# Editing an antibody against a HicA-family toxin

The target is a bacterial HicA-family toxin, part of a toxin–antitoxin addiction module. The binder, an antibody Fv, faces a site made up of a helix end, strands and their connecting loops.

Target sequence: MPKRLNAREIEAFLKKGGFVLVSQEGSHRKWMNRSTGRMVIVPMHQGKELPIGTMMSIIKGSGLSKDFFGL

Starting antibody: VH: QVKLVESGGGVVQPGRSLRLSCEASGFTFSITGIHWVRQAPGKGLEWVAVIGDDGDEKYYADSVKGRFTISRDNSKNTVFMQMDSLRAEDTAVYYCHREIYEDGVYEDYWGQGTLVTVSS VL: DIQMTQSPSTLSASVGDRVTITCRASQFIDIDLAWYQQKPGKAPKLLIYKASNLSSGVPSRFSGSGSETHFTLTISSLQPDDVATYYCQELEKLPATFGQGTKVEIK

Predicted complex (target, then binder):
Amino acid sequence: MPKRLNAREIEAFLKKGGFVLVSQEGSHRKWMNRSTGRMVIVPMHQGKELPIGTMMSIIKGSGLSKDFFGL
Amino acid sequence: QVKLVESGGGVVQPGRSLRLSCEASGFTFSITGIHWVRQAPGKGLEWVAVIGDDGDEKYYADSVKGRFTISRDNSKNTVFMQMDSLRAEDTAVYYCHREIYEDGVYEDYWGQGTLVTVSS
Amino acid sequence: DIQMTQSPSTLSASVGDRVTITCRASQFIDIDLAWYQQKPGKAPKLLIYKASNLSSGVPSRFSGSGSETHFTLTISSLQPDDVATYYCQELEKLPATFGQGTKVEIK
């Protein structure tokens, strides 16, 4: 069974991985890695798991491994 | 040995432009974002801008947005900051700054800075 | 933007004294705070990251504590080499705001 994370959990891992919040527009929060400058956008849906495709797109764009996210 | 060297500072009148350079060595530049931080004489530190490793992502402090443009040439291991419409409050030492955050450990490297003086 | 307020602005103490500098954030920043030391004419030097982690090569007399919005940097026994200006910086978001600085002097 594929494990899914909610937006808050993803953001906690991004922060642990060196990302900082850059801006928010509506339910979308833009994060940037302070070391590499890579950017990801996290759609915030309070308490809900992200769709698998969205979650994997964020992880890929972050440059962090799946293992880093506990997956 | 990680090294960052800023250049291009000088004395200019308000409304004029300057272009700063930050030349990097001792690390893989093409996978590294670079920040600019400035310090007005006798004052504190102010974060100014950052550019991502491939040059696509750029972010600026509100105080410089629309006037400063950060860019990079990875073939020359150099970050540039074009400073247009300069104001007296832009007078500062400008540092380039590299941050590394791996496995919960934070490290950083600073250049020696380059002085920009904007006065009439 | 997050506002970072340091106190005191200037601190004068004797060699061997315990020195404490505080930094307050205008909003929650968890433990995403760094402390820097800067001597005249030099670039800043990282002392503490993530509120309490000592950077490599920094003397053990330096320590950091705090979370959420209230943070402290402590020098357990002030030495002449510690005369400098100290800055906190939040690393919670961009712009990554610095405090205004604390100048530490010896009496």

The structures and outcomes here are all model predictions, untested by experiment. Numbering is sequential along each chain. Each step edits the reference, meaning the best design so far, which changes only when a variant outperforms it.

## Step 1

Does changing heavy-chain glutamate 57 to aspartate and light-chain glutamate 92 to tyrosine give better affinity than the reference has?

Result: No, predicted affinity is about equal. In CDR-H2, the shorter Asp57 still rests against target Met39 and adds a hydrogen bond to its backbone. In CDR-L3, Tyr92 gives up a salt bridge to target Lys15 and a backbone hydrogen bond to Leu21. Heavy-chain Tyr59 also loses contact with target Lys30 and Met32. Gains and losses may cancel.

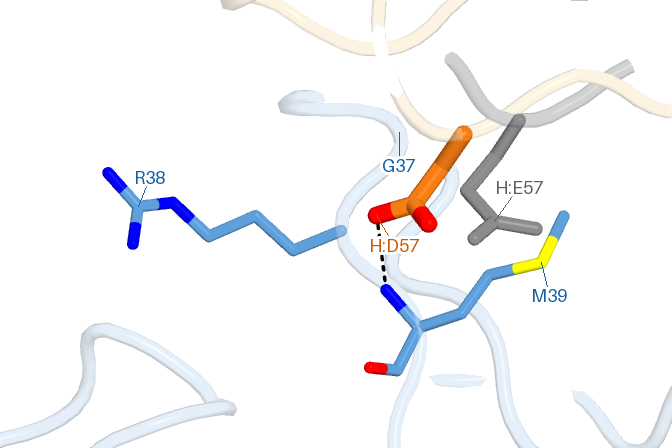
Heavy-chain glutamate 57 (gray) to aspartate (orange), with target Gly37, Arg38 and Met39 (blue). In every panel, a dashed line is a polar contact in that particular model; the discussion ignores those that don't recur across predictions.

## Step 2

Is changing heavy-chain aspartate 53 to asparagine likely to improve, impair or maintain binding?

Result: It likely maintains binding, as modelled. Both CDR-H2 residues hydrogen-bond to target Thr36 backbone to backbone, which needs no side-chain charge.

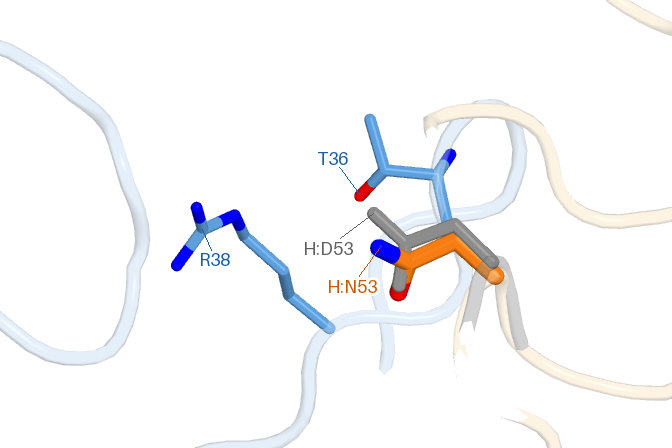
Heavy-chain aspartate 53 to asparagine, with target Thr36 and Arg38.

## Step 3

With light-chain aspartate 32 changed to methionine, how does binding stack up against the reference?

Result: Roughly level, by prediction. Asp32 in CDR-L1 forms a salt bridge with target Lys15, which neutral methionine only brushes. Light-chain Asp30 and Glu92 remain available to that lysine, perhaps making one acid dispensable.

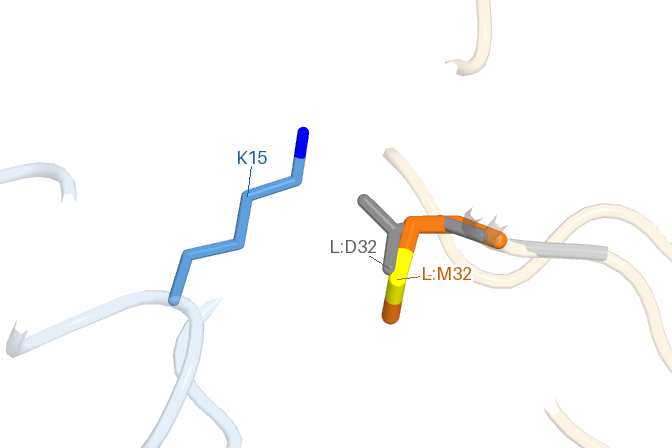
Light-chain aspartate 32 to methionine, with target Lys15.

## Step 4

Does changing light-chain aspartate 32 to serine and leucine 91 to isoleucine raise affinity?

Result: No, predicted affinity is poorer. In the reference, Asp32 pairs with target Lys15 and Leu91 lies against target Arg34. The variant has no reliable placement. Since step 3 tolerates losing the acid, the small serine or beta-branched isoleucine may be responsible.

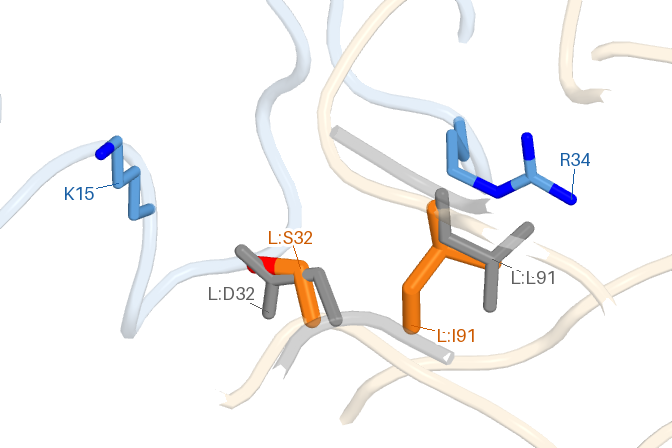
Light-chain leucine 91 to isoleucine and aspartate 32 to serine, with target Lys15 and Arg34.

## Step 5

Should changing light-chain leucine 91 to phenylalanine improve, impair or maintain binding?

Result: Binding is expected to hold steady. The ring takes over leucine's contact with target Arg34, suggesting room for a larger hydrophobic group. Light-chain Lys50 gains a hydrogen bond to the backbone of target Lys15, without evident benefit.

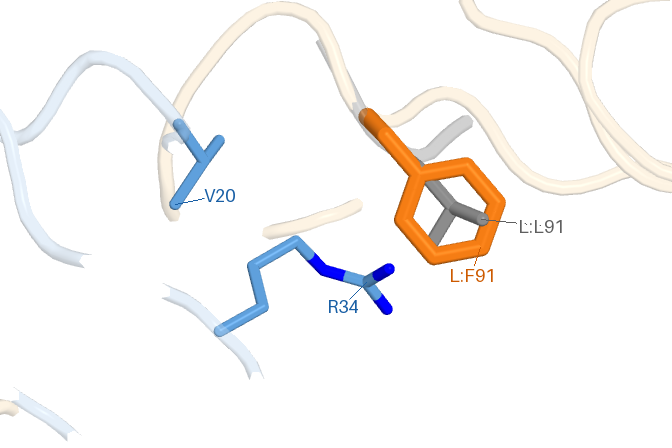
Light-chain leucine 91 to phenylalanine, with target Val20 and Arg34.

## Step 6

Where does changing heavy-chain histidine 35 to glutamate and valine 50 to tyrosine leave binding?

Result: Far behind the reference, by prediction. His35 in CDR-H1 normally hydrogen-bonds to the backbone of target Arg34, while Val50 in CDR-H2 meets target Met32. No dependable arrangement emerges for the variant. Glutamate usually cannot donate a side-chain hydrogen bond, and tyrosine may crowd the interface; either could be responsible.

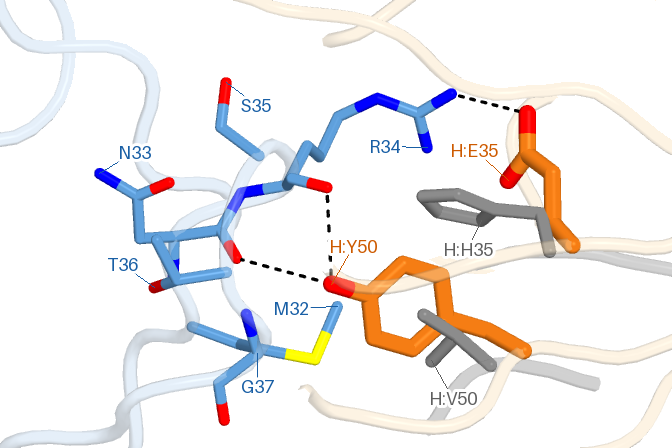
Heavy-chain valine 50 to tyrosine and histidine 35 to glutamate, with target Met32 through Gly37.

## Step 7

Does changing light-chain glutamate 92 to proline give better affinity?

Result: No, predicted affinity is far poorer, and the complex is uncertain. Step 1 tolerates losing this glutamate's bonds to target Lys15 and Leu21, so their loss seems an insufficient explanation. Proline's rigid ring may distort CDR-L3.

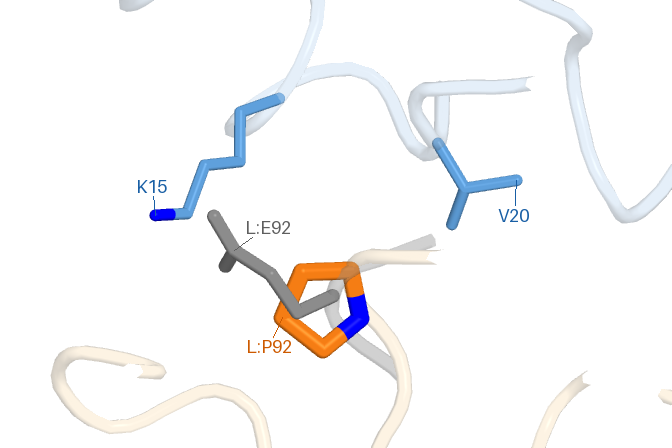
Light-chain glutamate 92 to proline, laid onto the earlier design's pose, with target Lys15 and Val20.

## Step 8

Will changing heavy-chain isoleucine 31 to lysine improve, impair or maintain binding?

Result: It likely improves binding in the model, and this variant becomes the reference. Both CDR-H1 side chains merely graze target Thr36, while light-chain Glu92 and Lys93 lose contacts with target Leu21. The contacts do not explain the gain.

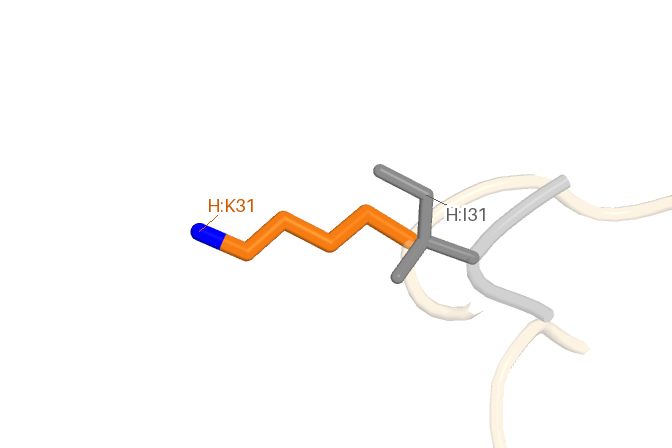
Heavy-chain isoleucine 31 to lysine, with no target residue near enough to draw.

## Step 9

How does binding compare after changing heavy-chain glutamate 99 to aspartate and light-chain alanine 96 to serine?

Result: It is predicted to stay roughly level. In CDR-H3, the shorter Asp99 packs less against target Arg34 but keeps the salt bridge, along with a backbone hydrogen bond to target Ser35. Light-chain Ser96, like alanine, hardly reaches that arginine. The contacts with target Leu21 lost in step 8 return.

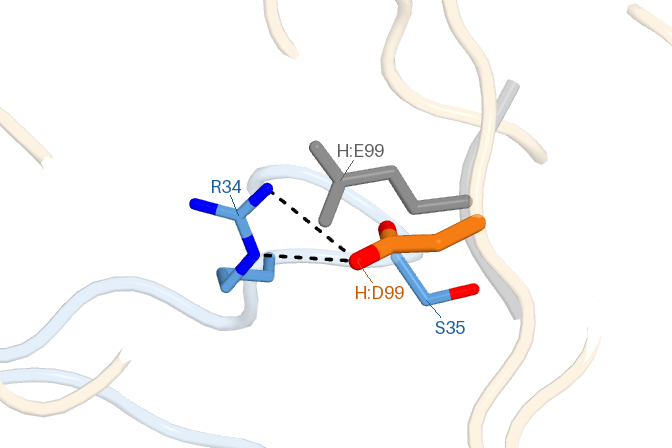
Heavy-chain glutamate 99 to aspartate, with target Arg34 and Ser35.

## Step 10

Does changing heavy-chain valine 50 to asparagine and isoleucine 51 to valine strengthen affinity?

Result: No, computed affinity is poorer. Polar Asn50 only skims target Met32 and Gly37, whereas valine sits against the methionine. Position 51 makes no lasting target contact either way. Lost hydrophobic packing is plausible, though the second edit could affect CDR-H2 indirectly.

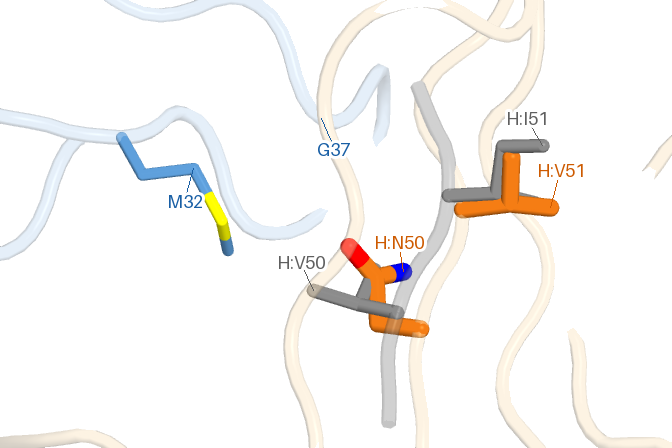
Heavy-chain valine 50 to asparagine and isoleucine 51 to valine, with target Met32 and Gly37.

## Step 11

Is changing heavy-chain tyrosine 101 to threonine likely to improve, impair or maintain binding?

Result: It is predicted to impair binding. This CDR-H3 tyrosine lies over target Gly18, whereas threonine makes only glancing contact with target Ser35. Glycine leaves its backbone exposed to a flat ring, and threonine is probably too short to substitute.

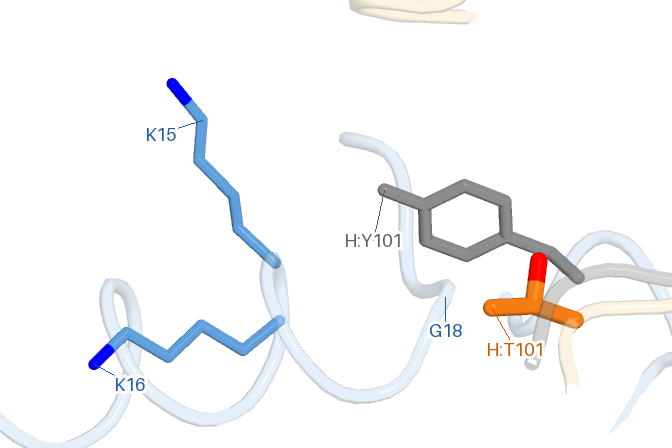
Heavy-chain tyrosine 101 to threonine, with target Lys15, Lys16 and Gly18.

## Step 12

How does changing heavy-chain aspartate 53 to threonine stack up on binding?

Result: About level with the reference, as computed. Asp53 now has a salt bridge with target Arg38. Threonine loses it but nestles against target Thr36 and preserves the backbone hydrogen bond, which may matter more.

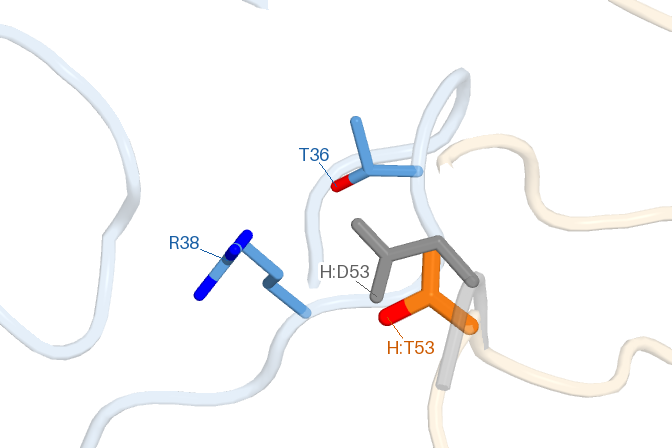
Heavy-chain aspartate 53 to threonine, with target Thr36 and Arg38.

## Step 13

Does changing heavy-chain isoleucine 100 to leucine and light-chain aspartate 30 to lysine give better affinity?

Result: No, modelled affinity is poorer. Heavy-chain position 100 scarcely meets target Ser35 in either form. In CDR-L1, Lys30 replaces the salt bridge to target Lys15 with a like charge. That reversal is the likelier cause, although it is not tested alone.

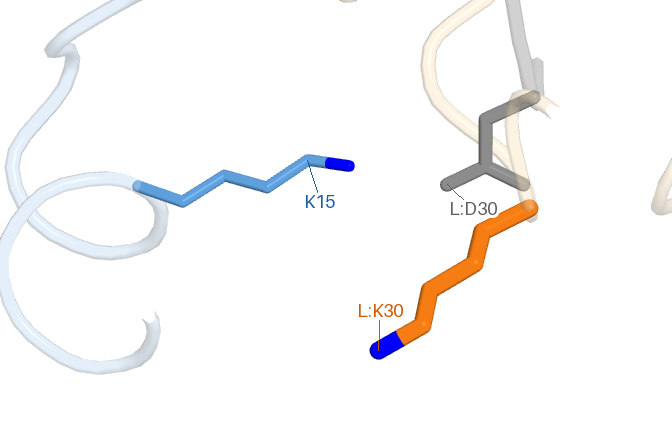
Light-chain aspartate 30 to lysine, with target Lys15.

## Step 14

Should changing light-chain lysine 93 to arginine and leucine 94 to methionine improve, impair or maintain binding?

Result: Binding is predicted to improve, and both CDR-L3 edits join the reference. Arg93, like lysine, only brushes the target. Met94 keeps leucine's contacts with target Val22 and Met32, and adds Val20 and a backbone hydrogen bond to Leu21. Flexible methionine may fit this hydrophobic patch better, but neither edit can claim sole credit.

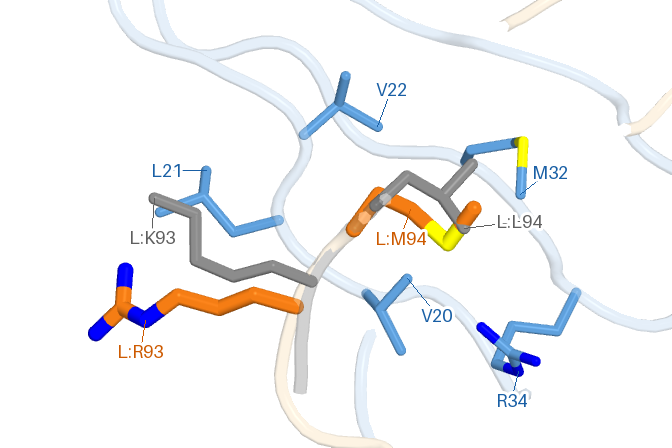
Light-chain leucine 94 to methionine and lysine 93 to arginine, with target Val20, Leu21, Val22, Met32 and Arg34.

## Step 15

Where does binding stand after changing heavy-chain lysine 31 to valine and tyrosine 101 to glycine?

Result: Far behind the reference, by prediction, with no trustworthy placement. Lys31 is peripheral, near target Thr36, while Tyr101 covers target Gly17 and Gly18. Removing the ring probably hurts, as in step 11. Glycine may also loosen CDR-H3, and losing the lysine could contribute.

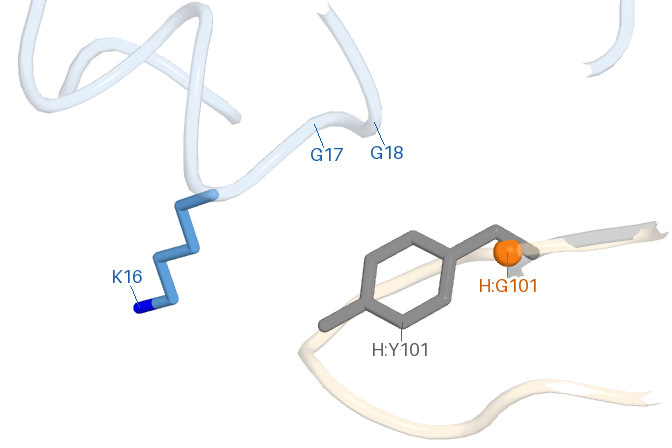
Heavy-chain tyrosine 101 to glycine, with target Lys16, Gly17 and Gly18.

## Step 16

Does changing heavy-chain tyrosine 59 to leucine and light-chain glutamate 92 to tyrosine raise affinity?

Result: Yes, predicted affinity is better, and the reference takes both edits. Leu59 in CDR-H2 keeps the hydrophobic contact with target Val22. Tyr92 exchanges the salt bridge to target Lys15 for slight contact with Lys15, Val20 and Leu21. The same tyrosine brings no net gain in step 1, so leucine or the combination may matter; the contacts leave this unresolved.

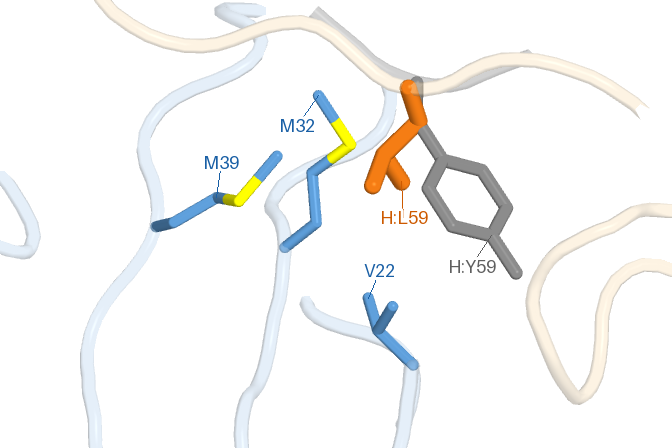
Heavy-chain tyrosine 59 to leucine, with target Val22, Met32 and Met39.

## Step 17

Will changing heavy-chain aspartate 53 to asparagine and light-chain tyrosine 92 to asparagine improve, impair or maintain binding?

Result: It likely maintains modelled binding, so the reference stands. Asn53 loses the salt bridge to target Arg38 but keeps the backbone bond to Thr36. Asn92 skims the same target residues as tyrosine, suggesting the ring is dispensable.

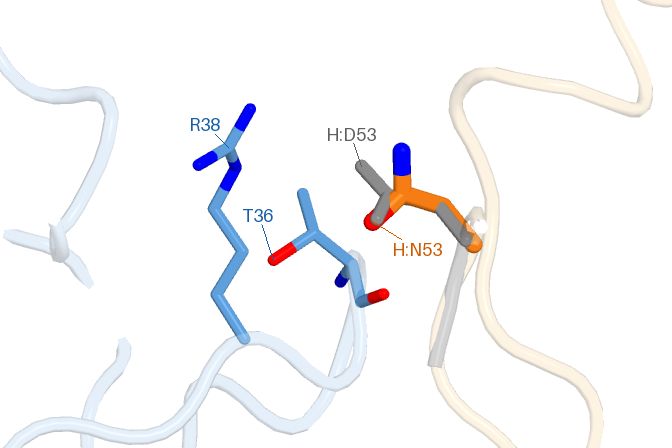
Heavy-chain aspartate 53 to asparagine, with target Thr36 and Arg38.

## The best design

The step 16 design is the best overall, with a confidently modelled interface and far better predicted binding than the start. It carries heavy-chain Lys31 and Leu59, and light-chain Tyr92, Arg93 and Met94.

Final antibody: VH: QVKLVESGGGVVQPGRSLRLSCEASGFTFSKTGIHWVRQAPGKGLEWVAVIGDDGDEKLYADSVKGRFTISRDNSKNTVFMQMDSLRAEDTAVYYCHREIYEDGVYEDYWGQGTLVTVSS VL: DIQMTQSPSTLSASVGDRVTITCRASQFIDIDLAWYQQKPGKAPKLLIYKASNLSSGVPSRFSGSGSETHFTLTISSLQPDDVATYYCQELYRMPATFGQGTKVEIK

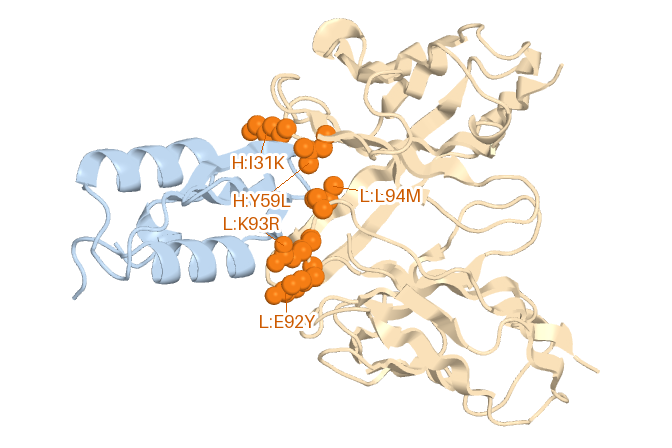
The final complex, with the target pale blue, the binder pale orange and side chains that differ from the start as orange spheres.

## What this target wants

The predictions favor holding the target's Arg34–Thr36 loop with an acid at heavy-chain 99, a hydrogen bond from heavy-chain His35, and the backbones of heavy-chain 33 and 53. Light-chain 91 can meet target Arg34 with leucine or phenylalanine.

They favor hydrophobic side chains against target Val20, Val22 and Met32: heavy-chain Val50 and Leu59, and light-chain Met94 alongside Arg93. Heavy-chain 101 appears to need a broad side chain such as tyrosine over target Gly18, and light-chain 30 an acid facing target Lys15. Lysine is preferred at heavy-chain 31, for unclear reasons, while heavy-chain 53 and light-chain 92 tolerate several side chains.

The predictions argue against proline at light-chain 92 and small residues at heavy-chain 101. With less certainty, because the edits come in pairs, they also discourage lysine at light-chain 30, Ser32 with Ile91 in the light chain, glutamate at heavy-chain 35, and polar or bulky residues at heavy-chain 50.